User: The target is a DUF3022 family protein from Burkholderiaceae.

Target sequence: MARPPFLFNDPLREHLARVISDLLPETAHFTDTQTEGGHPALRIDWTVSPFSRRHSKVTLDVVFVDSSLARYAAAPLNERARAEAVLRAYVEAVIGSMEEQYALGKETEPVSEVELGREFA

Starting minibinder: SEEIKREIDELFAKRRELRAKAIEAIKRAGGGGINEEIFALIDEAHEFSKWMRVRVAELMRLLEEAEREERRRRQ

Here is the predicted structure of the unmutated complex.
Amino acid sequence: MARPPFLFNDPLREHLARVISDLLPETAHFTDTQTEGGHPALRIDWTVSPFSRRHSKVTLDVVFVDSSLARYAAAPLNERARAEAVLRAYVEAVIGSMEEQYALGKETEPVSEVELGREFA
Amino acid sequence: SEEIKREIDELFAKRRELRAKAIEAIKRAGGGGINEEIFALIDEAHEFSKWMRVRVAELMRLLEEAEREERRRRQ
Repeated sequence: MARPPFLFNDPLREHLARVISDLLPETAHFTDTQTEGGHPALRIDWTVSPFSRRHSKVTLDVVFVDSSLARYAAAPLNERARAEAVLRAYVEAVIGSMEEQYALGKETEPVSEVELGREFA
Repeated sequence: SEEIKREIDELFAKRRELRAKAIEAIKRAGGGGINEEIFALIDEAHEFSKWMRVRVAELMRLLEEAEREERRRRQ
């Protein structure tokens, strides 16, 4: 098997990982996972190294709640494009927050979560 | 050196504010997705982020230089 940066059982989450991959360093690792509540999630692991000041390994779980992933899967292409813009906006905001904390030497949680429901799809 | 840190903090705070406005607008729209107002907020945050990254990188370099000077004076 070729060595892709994305190791998925779910081609839909693989596609969404590709939608956001340019927001993350090339070393980012994407996997599909599931919350304790049974919600599908996209897990992202990478090293935060903002402005070359510090290095820390962090995890972000993008959790698709209220059947939002299923609605995305059923949506026409124009609605998918809108959902993808929402996903990017939410992920970019969380990544930025993590960058800010590490850039100034602040203590941070190594694992974060963002939930995407009806606003996504 | 504290002045440089304060400016960096203010730039980060402004980016957080702009992104929060976009996120809150998305949440208020609910299942309707993105409209023109929301796109404008996302774009504003994105454009500010591009500009401020250049400025923060410069300020981080100046901060590092100032911190080296402080260490050297203590020796």

Model: All structures and binding changes described here are computational predictions, not experimental observations.

User: What does the binder edit R16I do?

Model: R16I greatly reduces predicted binding. In the starting design, Arg16 on the first helix forms a salt bridge with target Glu100. Isoleucine cannot supply that charge, which may explain the loss, although the variant has no reliable bound structure to inspect. The start remains the reference.

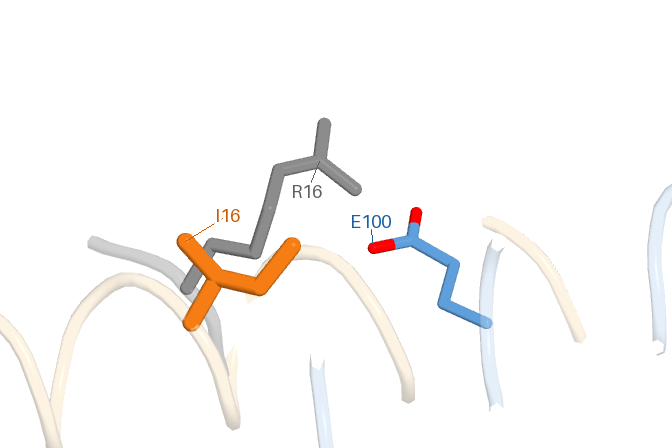
R16I beside target Glu100, with the old side chain in gray, the new one in orange and target residues in blue. Dashes in these pictures mark polar contacts in a single prediction; only those that persist from model to model count as bonds in the text.

User: What about H46R, on the second helix?

Model: H46R is strongly favored by the calculation and becomes the reference. Binder His46 only grazes target Glu92, whereas arginine forms a salt bridge with it, apparently outweighing the nearby positive charge of target Arg88. Elsewhere, binder Ile8 and Asp9 gain contacts with target Leu104 and Lys106, respectively, so the benefit may not be purely local.

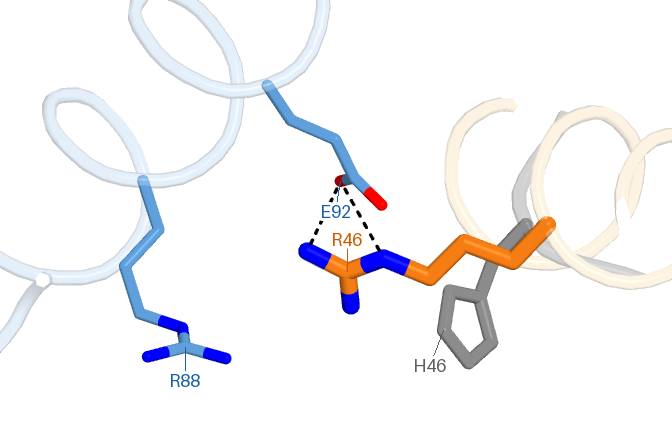
H46R with target Arg88 and Glu92.

User: And R16Y together with I42G?

Model: The pair is predicted to impair binding severely. No dependable pose emerges. Tyrosine gives up binder Arg16's charge pairing with target Glu100, while glycine removes a light touch on target Ala89 and may loosen the second helix. Either could contribute.

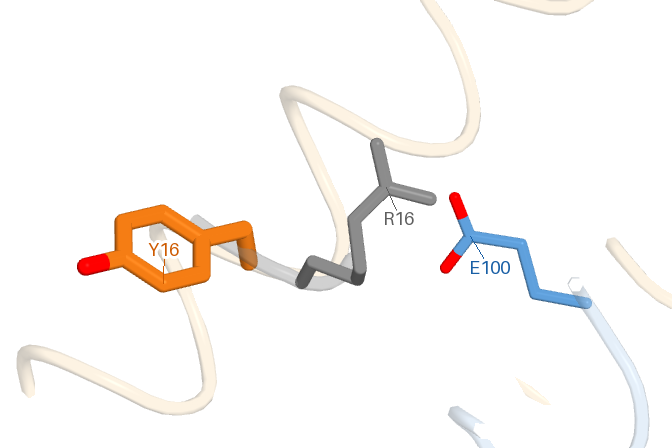
R16Y next to target Glu100.

User: How do L63M and E67V fare?

Model: Predicted affinity is lower with L63M and E67V. In the reference, binder Leu63 brushes target Arg53 and binder Glu67 forms a salt bridge with it. Neither replacement holds a contact. The lost charge pair is a plausible cause, but the edits are not separated.

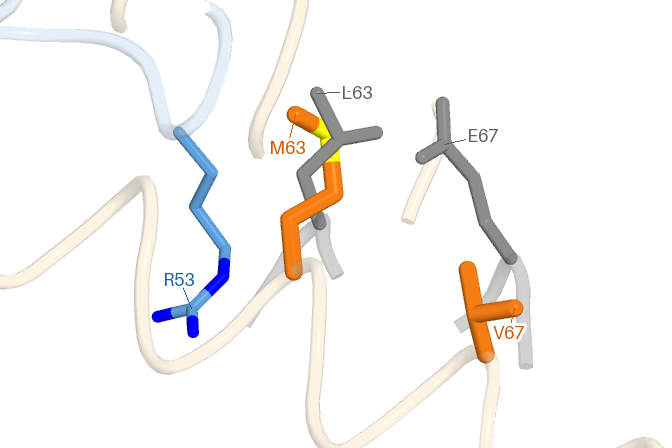
E67V and L63M near target Arg53.

User: What happens with I34L in the binder's loop?

Model: I34L leaves predicted binding essentially unchanged. Isoleucine rests against target Ala85 and Val86, while leucine leans on target Arg82 instead. This looks like an even trade between similarly sized hydrophobic side chains, and the reference keeps Ile34.

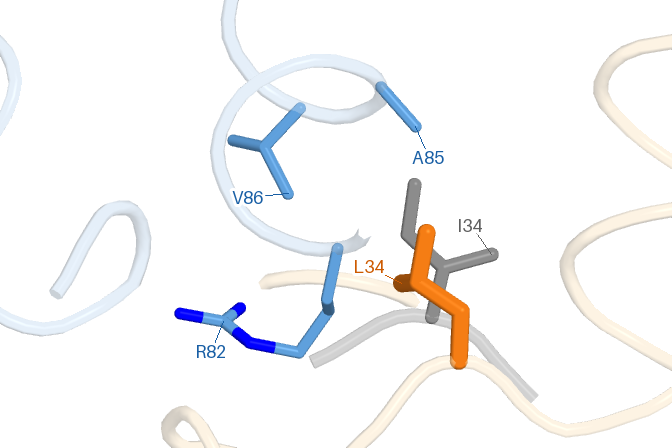
I34L among target Arg82, Ala85 and Val86.

User: What about F12R with M60V?

Model: This variant is heavily disfavored by the calculation, and its placement on the target is uncertain. In the reference, binder Phe12 lies against target Phe51, Glu100, Ala103 and Leu104, and binder Met60 also covers Phe51 and Ala103. A charged arginine and a shorter valine probably suit this largely nonpolar patch poorly.

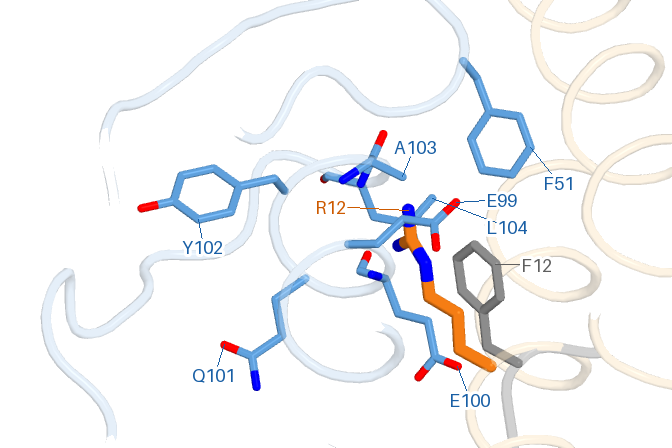
F12R overlaid on the reference pose, with target residues including Phe51, Glu100, Ala103 and Leu104.

User: Suppose G30A, R53A, V56M and M60Y are combined?

Model: Together they reduce predicted binding. Binder Ala30 settles against target Glu119, but Ala53 forfeits the salt bridge to target Glu99. Binder Met56 and Tyr60 both lose their predecessors' packing against target Phe51, and the tyrosine only skims target Ala103. These losses seem to outweigh the loop contact, though no single edit can be blamed.

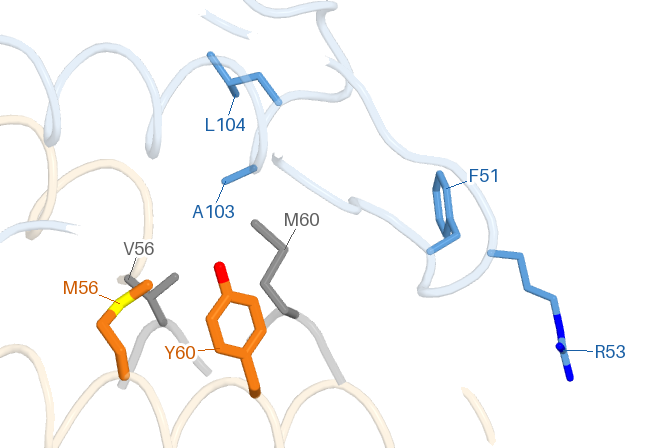
M60Y and V56M with target Phe51, Arg53, Ala103 and Leu104.

User: What does I42W do?

Model: I42W lowers predicted affinity. Binder Ile42 scarcely reaches target Ala89, while tryptophan lies against both Ala85 and Ala89. Binder Ile34, meanwhile, exchanges target Ala85 for Arg82. The bulky ring may disturb the neighboring loop, but the contacts do not clearly explain the decline.

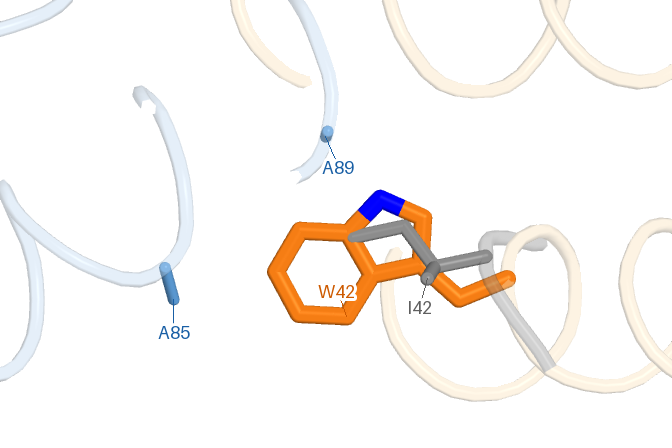
I42W beside target Ala85 and Ala89.

User: How about R15F, R19K, R46E and L63M?

Model: Predicted binding is sharply reduced by this set. Binder Phe15 trades a salt bridge with target Glu100 for packing on Glu92, Ala93 and Gly96. Binder Lys19 keeps arginine's contacts, and Met63 loses a marginal one. Binder Glu46 pairs with target Arg88 but sits near the negative Glu92. That repulsion may matter, although it is not isolated here.

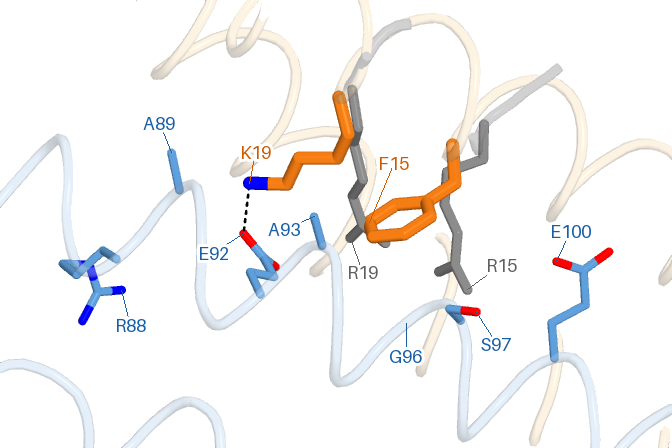
R19K and R15F facing target residues including Glu92, Ala93, Gly96 and Glu100.

User: And K27I with E67Q?

Model: The calculation disfavors K27I with E67Q. Binder Lys27 lies along target Tyr90, whereas the branched isoleucine makes only glancing contact with Tyr90 and Glu119. Neutral Gln67 loses the salt bridge to target Arg53. Either change could account for the result.

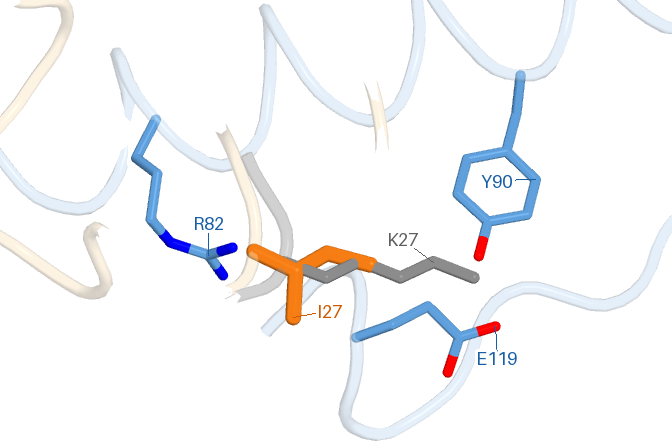
K27I with target Arg82, Tyr90 and Glu119, the earlier binder overlaid on the variant's pose.

User: What comes of I8R and G31A?

Model: I8R and G31A improve predicted binding, and both join H46R in the reference. Binder Arg8 touches target Leu104 as isoleucine does. In the loop, Gly31 hardly meets target Arg118, but Ala31 makes a backbone-to-backbone hydrogen bond with it and nestles against target Ala121. Alanine may steady the loop, though the credit belongs to the pair.

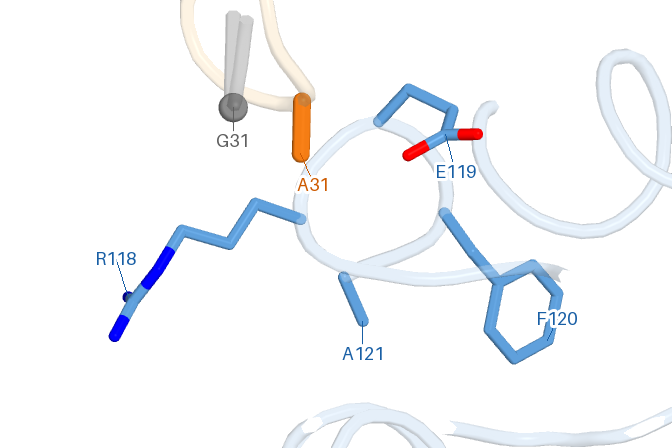
G31A alongside target Arg118, Glu119, Phe120 and Ala121.

User: What if R46H restores the histidine?

Model: Predicted affinity is about the same with R46H, so the reference keeps Arg46. Histidine replaces the salt bridge to target Glu92 with a hydrogen bond and packing, while binder Ala31 loses its new contacts. Unlike in the starting design, histidine engages Glu92 well here, which may explain why arginine no longer has an advantage.

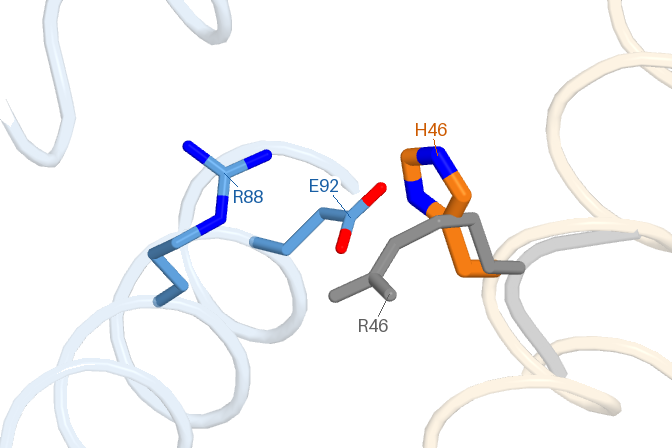
R46H with target Arg88 and Glu92.

User: And R19F, F39L, R46H and E64D together?

Model: This combination is predicted to improve binding, and all four edits enter the reference. Binder Phe19 covers target Glu92 and Ala93 as arginine does, without the hydrogen bond to Glu92's backbone. Binder His46 hydrogen-bonds to Glu92, Leu39 eases away from target Arg82 and Ala85, and Asp64 drops a faint contact with target Arg53. An aromatic ring may suit the surface over the small Ala93, but its contribution is not isolated.

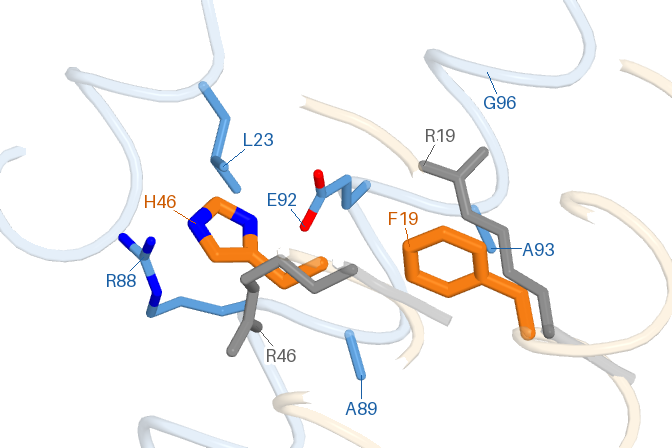
R19F and R46H with target residues including Arg88, Ala89, Glu92 and Ala93.

User: What about R15Y, K27T, V56W and E67M?

Model: Predicted affinity is far lower with these edits, and no trustworthy pose results. In the reference, binder Arg15 engages target Gly96 and Glu99, Lys27 meets target Tyr90, and Val56 meets target Phe51, while Glu67 has no stable partner. Disturbing several contact sites at once, possibly with crowding from tryptophan, may be too much.

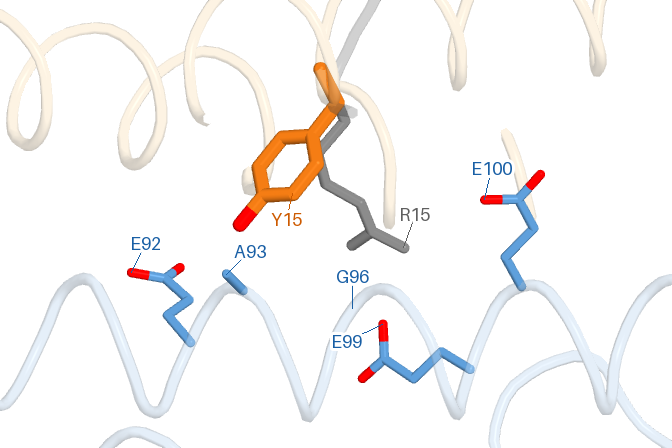
R15Y overlaid on the reference pose, near target Gly96, Glu99 and Glu100.

User: How does a variant with F12I, R15P, R53E and D64E compare?

Model: It is strongly disfavored by the calculation and cannot be placed reliably. Binder Ile12 lacks the ring that covers target Phe51 and Ala103, Pro15 may disrupt the first helix, and Glu53 would face target Glu99 with a like charge. These are all plausible causes. Binder position 64 has no steady contact to lose.

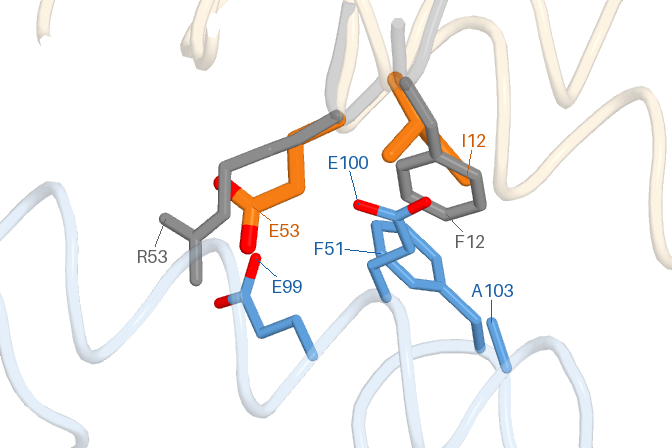
F12I and R53E overlaid on the reference pose, with target Phe51, Glu99, Glu100 and Ala103.

User: What does R15D do alone?

Model: R15D makes no appreciable difference to predicted binding and is not kept. Aspartate loses arginine's salt bridge to target Glu99 and its hydrogen bond to the backbone of Gly96. New packing by binder Phe12 on target Glu99 and binder Phe19 on target Ala89 may compensate. Arg15 thus appears dispensable here, despite its contacts.

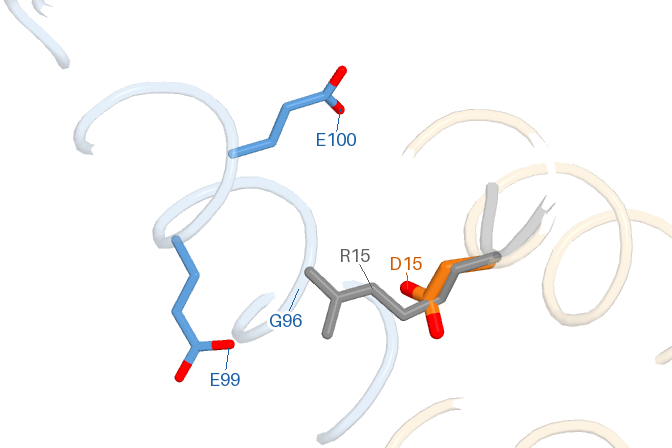
R15D near target Gly96, Glu99 and Glu100.

User: And A57S?

Model: With A57S, predicted binding is effectively unchanged, and Ala57 stays. The binder's alanine rests on target Phe51, which serine touches only lightly. Binder Val56 and Met60 also cover that ring, perhaps making a small polar substitution easy to absorb.

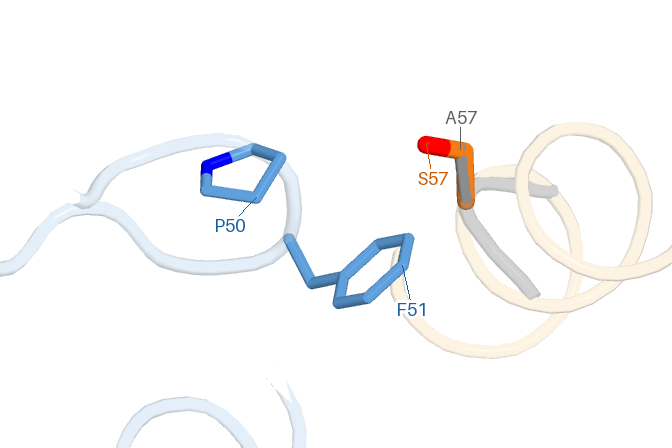
A57S beside target Pro50 and Phe51.

User: What about R53W on the binder?

Model: R53W is neither favored nor disfavored by the calculation, so the reference stands. Tryptophan gives up the salt bridge to target Glu99 but spreads across target Phe51, Gly96 and Glu99. Broader packing seems able to stand in for the charge pair.

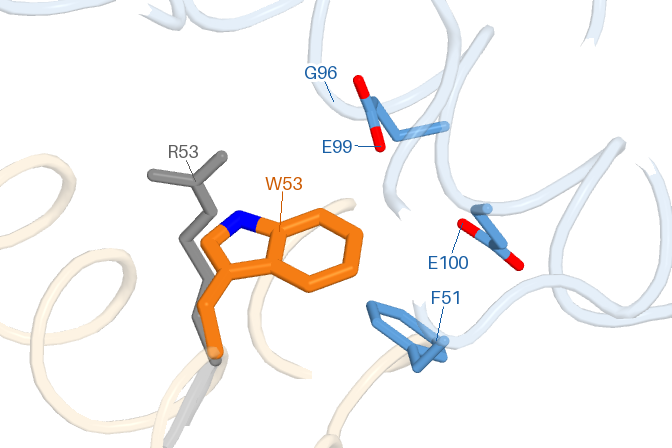
R53W with target Phe51, Gly96, Glu99 and Glu100.

User: How do R15Q, G33N, W51Y and A57F fare?

Model: Predicted affinity stays roughly level, and none of these is carried forward. Binder Gln15 retains only a slight touch on target Gly96, consistent with the tolerance for aspartate there. Binder positions 33 and 51 have no lasting target contact before or after. Binder Phe57 meets target Phe51 as alanine does, with no evident gain in this combination.

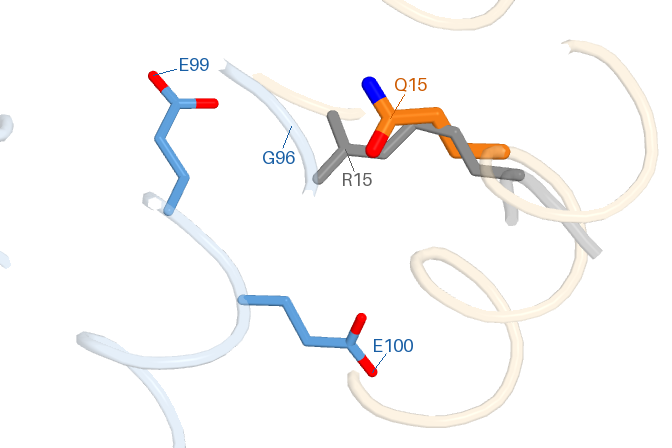
R15Q near target Gly96, Glu99 and Glu100.

User: Which design ranks highest overall?

Model: The design carrying I8R, R19F, G31A, F39L and E64D, with position 46 back at histidine. Its predicted binding is greatly improved over the start, and its interface is modelled with confidence.

Its sequence: SEEIKRERDELFAKRRELFAKAIEAIKRAGAGGINEEILALIDEAHEFSKWMRVRVAELMRLLDEAEREERRRRQ

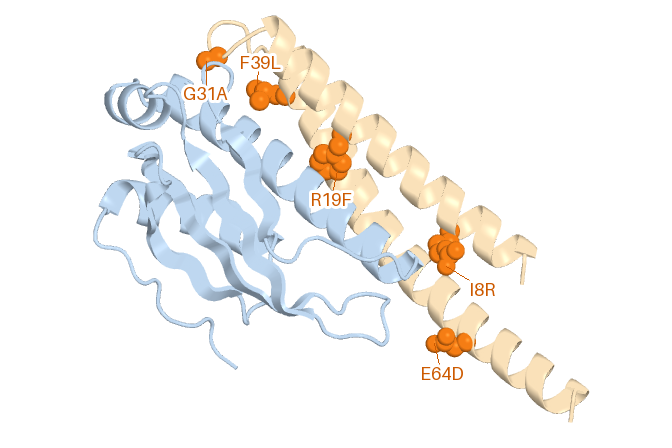
The whole complex, with the target in pale blue, the binder in pale orange and side chains that differ from the start as orange spheres.

User: What does this target want from a binder?

Model: The predictions favor nonpolar packing along the target's helix, supported by polar partners for its glutamates. On the binder's first helix, that means aromatic Phe12 against target Phe51 and Ala103, positive Arg16 paired with target Glu100, and Phe19 over target Glu92 and Ala93. Binder Ile23, Ile26 and Lys27 supply aliphatic surface for target Tyr90.

In the binder's loop, the favored design has small Ala31 against target Arg118 and Ala121, and isoleucine at 34, where leucine also serves. On the second helix, it has Ile42 over target Ala85 and Ala89, histidine at 46 for target Glu92, with arginine an alternative, and hydrophobic Val56 and Met60 around target Phe51. Binder positions 15, 53 and 57 accept some variety.

The single edits argue most clearly against replacing binder Arg16 with a hydrophobic residue or putting tryptophan at 42. With less certainty, since the edits come in groups, the predictions also discourage losing the ring at binder position 12, reshaping 56 and 60, placing acidic residues at 46 or 53 opposite the target's glutamates, and introducing proline or glycine into the helices.